The target is cobalt-precorrin-6y C15-methyltransferase from Eubacteriales: MTKMEIRNTIISYLECEEASYVLDIGAGTGSVSVQIAKQFPHLTVDAIEMTESGIKLIEENAQNHALTTVTAILGKAPLEHLPSKKYDRVYIGGSGSNLTEIMTWLEKSHMEAGTIVVFSVITLESLNAIMSYLESHEQYSQLEGSMIQASRLEPLGRYHYFAPLNPCYVIKCTYGGKNV

The starting design is a 70-residue minibinder: MSEDEEREIYRRRARELQRQLRNLKRDLRYAKKELREDPGDKLNRAIARILERMIERHKEIIEEIKELER

Two binder helices lie across the site. At one end is a target helix bearing L124, E125 and N128. The middle holds strand residues M147 and Q149 and the P164–P167 loop, and the other end runs from E154 to Y161. Residues numbered above 70 are the target's, and all others named here are the binder's. Every structure and binding change comes from computational prediction, with nothing measured in the lab. Each design is built on the reference, the best design so far, and compared with it.

Problem: What does A31L, in helix 1, do to the starting design?

Solution: Predicted binding is greatly reduced. A31 only grazes target L124, and with leucine the binder cannot be placed reliably. There may be room here only for a small side chain.

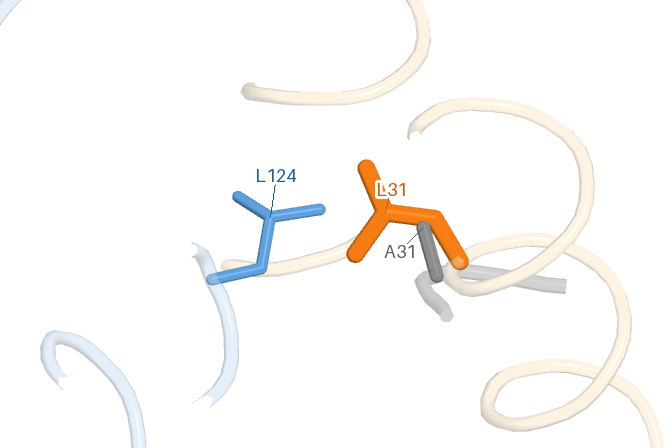
A31L beside target L124, with the old side chain gray, the new one orange and target residues blue. Here and below, any dashes link polar atoms that lie close in one sampled model; the text goes by what most predictions agree on, which may be fewer bonds.

Problem: How does H58F, in helix 2, fare?

Solution: Predicted binding is improved, and this design becomes the reference. Both rings rest on target P164, but the less polar phenylalanine probably suits proline's hydrocarbon surface better. Elsewhere, binder I9 gains packing against L156 and G157, and R13 against L156, while Y30 leaves N128 and L68 leaves L156.

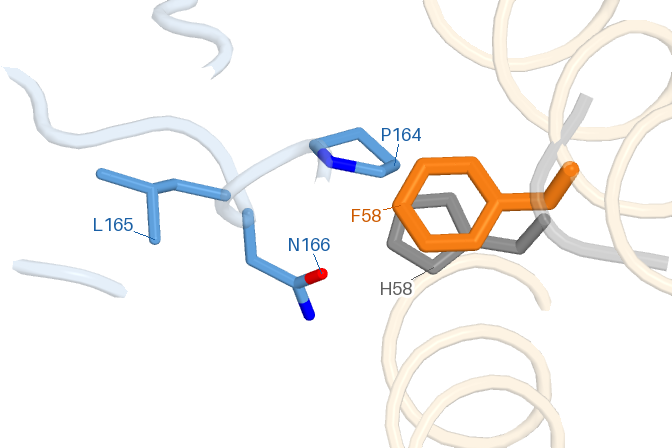
H58F with target P164, L165 and N166.

Problem: What happens with Y30L and I47L together, one on each helix?

Solution: Predicted affinity falls steeply. In the reference, Y30 lies against target L124 and E125, and I47 against L124. The double substitution yields no dependable binding arrangement. Side-chain shape may matter here, but neither change can be blamed alone.

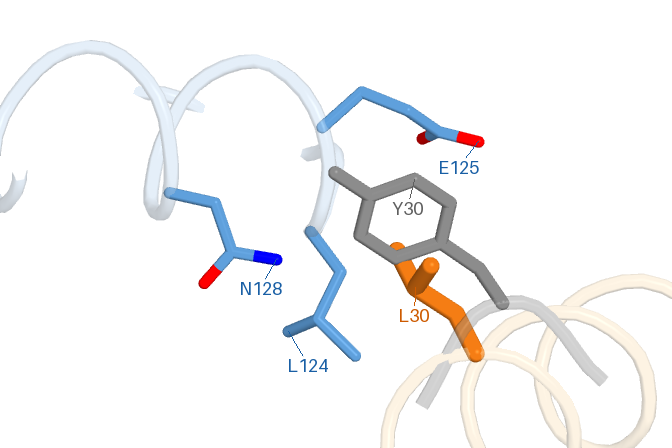
Y30L with target L124, E125 and N128.

Problem: What is the effect of N44K, in helix 2?

Solution: The design is a much poorer predicted binder. N44 hydrogen-bonds to target N128, whereas lysine leaves the binder's placement uncertain. Its length and charge may be hard to accommodate beside the target helix.

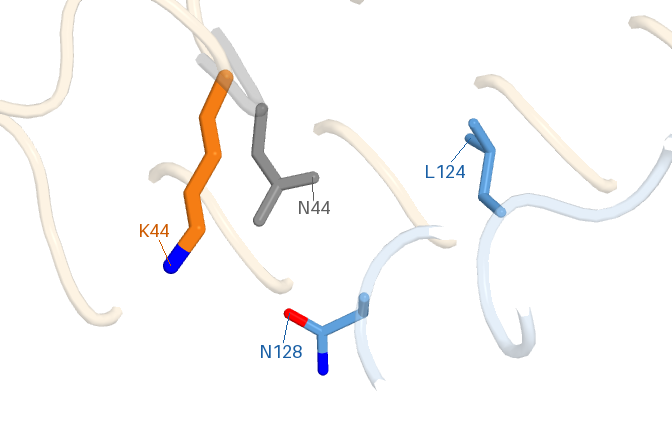
N44K with target L124 and N128.

Problem: How does N23F, in helix 1, compare?

Solution: Predicted affinity rises, and F23 joins F58 in the reference. N23 hardly reaches target N166, while phenylalanine settles against I122 and T123. The larger, nonpolar ring probably helps by covering surface that asparagine leaves unused.

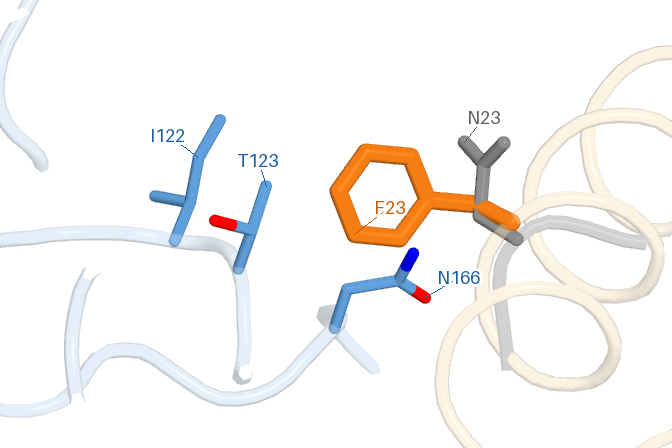
N23F with target I122, T123 and N166.

Problem: What does Y30I do on its own?

Solution: Predicted binding is sharply reduced. Isoleucine keeps the contact with target L124 but loses E125. Binder F23 also comes away from I122 and T123, and Q20's backbone loses a hydrogen bond to N166. Tyrosine's reach may help seat this whole stretch of helix 1.

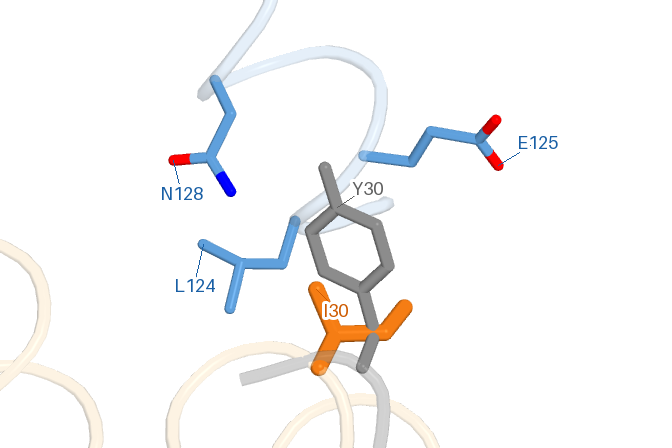
Y30I with target L124, E125 and N128.

Problem: What follows from L24R, in helix 1?

Solution: Predicted affinity falls a long way. Leucine sits against target N166 and P167. Arginine keeps P167 and hydrogen-bonds to the I122 backbone, but binder Q20 loses its hydrogen bonds to P164 and N166. The long, charged side chain seems to gain a bond at its neighbour's expense.

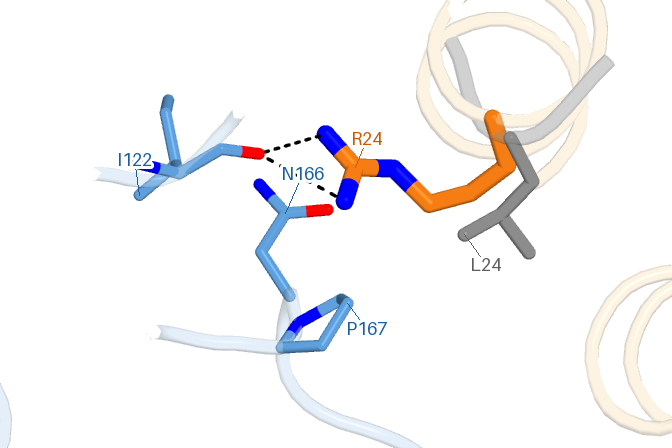
L24R with target I122, N166 and P167.

Problem: How does the design respond to I50Y, in helix 2?

Solution: It becomes a far poorer predicted binder. Both side chains lie against target M147, so the contacts do not explain the drop. Tyrosine may be too bulky or polar for this spot.

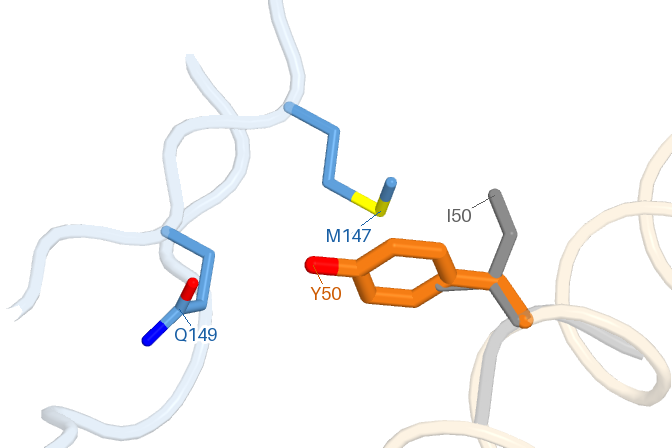
I50Y with target M147 and Q149.

Problem: What comes of E34S, in helix 1?

Solution: Predicted binding is essentially unchanged, and the reference keeps E34. Either residue only brushes target N128, which suggests a peripheral position. New packing between binder I47 and target Y169 brings no evident benefit.

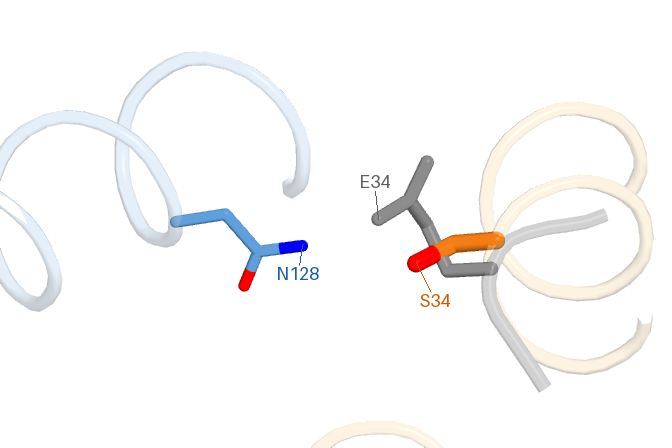
E34S with target N128.

Problem: How do L24W in helix 1 and I61V in helix 2 fare together?

Solution: Predicted binding is strongly reduced. Tryptophan retains leucine's contacts with target N166 and P167, adding P164 and a hydrogen bond to N166. The shorter valine keeps Y161 but gives up P164, and Q20's backbone bond to N166 disappears. Crowding at 24, lost packing at 61, or both could be responsible.

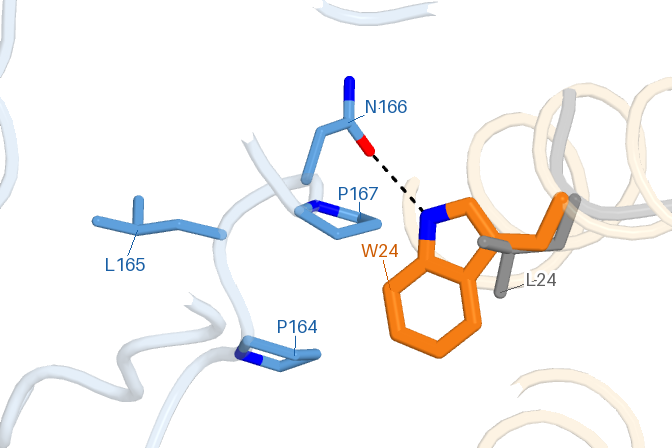
L24W with target P164, L165, N166 and P167.

Problem: What results from pairing I9M and R13H in helix 1?

Solution: Predicted affinity falls sharply. Methionine keeps target L156 but loses G157. Histidine also keeps L156, and trades arginine's salt bridge with E154 for packing and a hydrogen bond with Y161. Binder Q20's hydrogen bonds rearrange too. The lost charge pair is a plausible cause, though the substitutions are not tested separately.

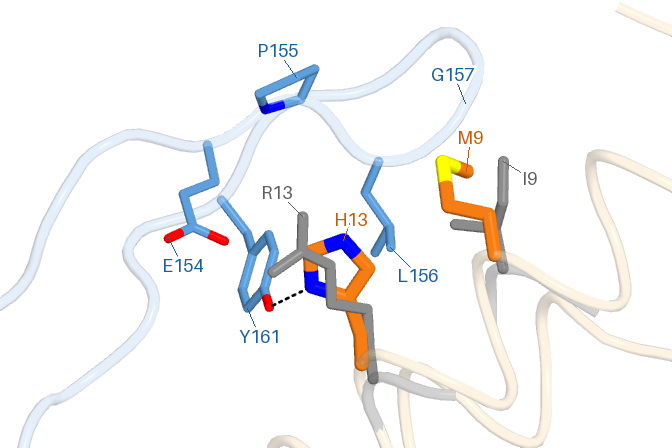
R13H and I9M with target E154, L156, G157 and Y161.

Problem: What does E6K, near the start of helix 1, do?

Solution: It makes a much poorer predicted binder. E6 forms a salt bridge with target R158, while lysine finds no lasting partner. Reversing the charge probably replaces attraction with repulsion.

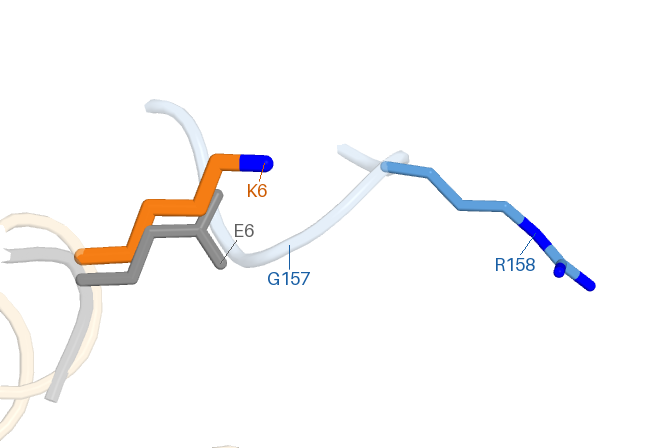
E6K with target G157 and R158.

Problem: What happens when D27Q in helix 1 accompanies M54I in helix 2?

Solution: Predicted binding is improved, and both enter the reference. Like aspartate, glutamine lies against target T123 and hydrogen-bonds to the L124 backbone. It loses packing with L124 but adds a hydrogen bond to E125, and removing a negative charge near that glutamate may help. Isoleucine keeps methionine's contact with Q149 but not P167. The gain comes despite the loss of hydrogen bonds from N44 to N128 and from Q20's backbone to N166, and cannot be assigned to either substitution.

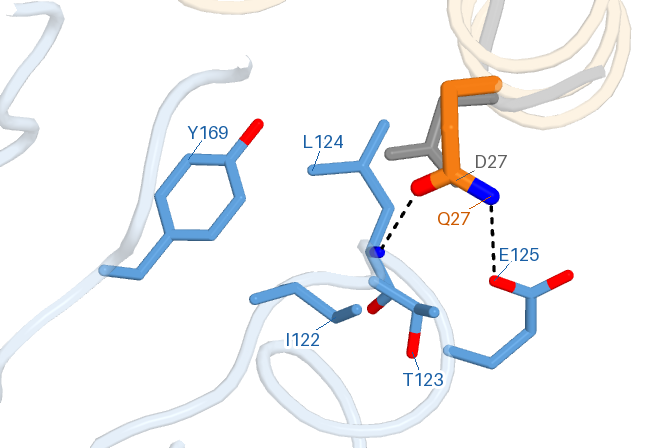
D27Q with target T123, L124 and E125.

Problem: What is the effect of K42L, in helix 2?

Solution: Predicted affinity stays about level, so K42 remains. Neither residue makes persistent contact with the target, which probably explains the indifference, although binder F23 picks up a contact with N166.

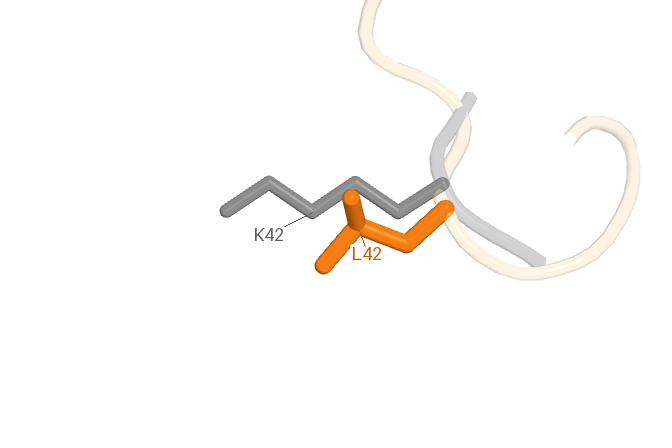
K42L, with no target residue near enough to show.

Problem: How does Q20Y, in helix 1, compare?

Solution: Predicted binding is reduced. Tyrosine still rests against target N166 but lacks glutamine's hydrogen bonds to that residue and the P164 backbone. An amide appears to match this loop's polar groups better than a ring does.

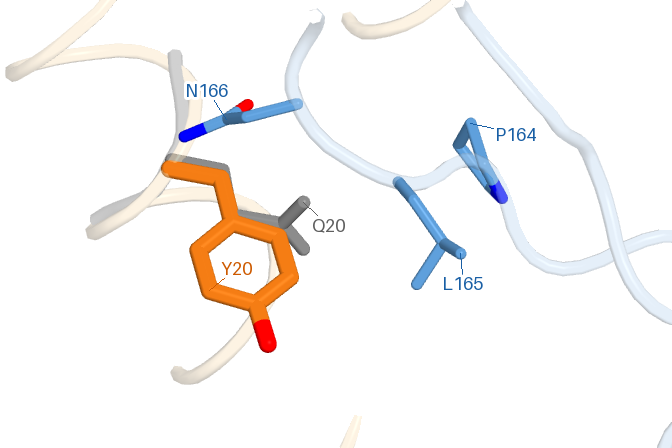
Q20Y with target P164, L165 and N166.

Problem: What comes of combining E34K in helix 1 with R57L in helix 2?

Solution: Predicted binding is roughly unchanged, and neither is kept. Lysine, like glutamate, only skims target N128. R57 has no stable contact and leucine just reaches P164, so both positions seem marginal. The hydrogen bond from binder N44 to N128 returns without apparent gain.

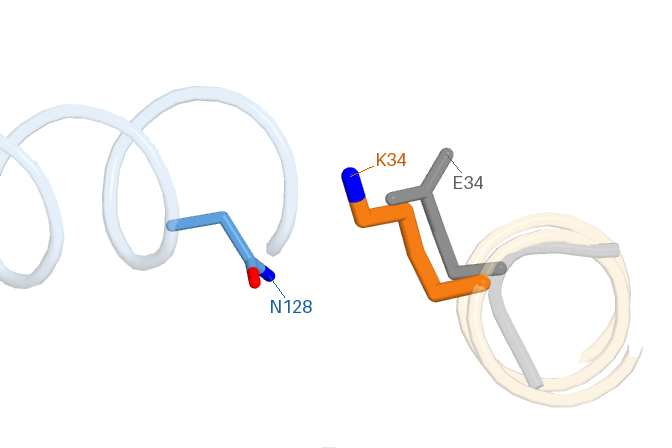
E34K with target N128.

The best design carries N23F, D27Q, M54I and H58F, and is a far better predicted binder than the start, with a confidently modelled interface: MSEDEEREIYRRRARELQRQLRFLKRQLRYAKKELREDPGDKLNRAIARILERIIERFKEIIEEIKELER

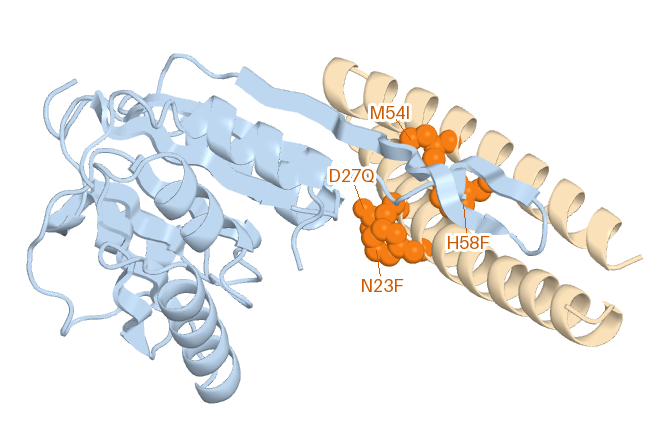
The final complex, with the target pale blue, the binder pale orange and side chains that differ from the start as orange spheres.

Against this target, the predictions favor aromatic rings at particular binder positions: F23 on target I122 and T123, Y30 across L124 and E125, and F58 on P164. Around them they favor medium-sized aliphatic residues, with L24 on P167 and I50 on M147. I47, I54 and I61 fit that pattern, though each is tested only in a pair.

Among polar groups, the predictions favor an amide at 20 for the P164 backbone and N166, and an acid at 6 near R158. Paired substitutions also suggest glutamine at 27 beside E125 and arginine at 13 opposite E154. They argue against extra bulk at 31 or 50, positive charge at 6, 24 or 44, and trading Q20's hydrogen bonds for a ring, while the changes tried at 34, 42 and 57 make little predicted difference.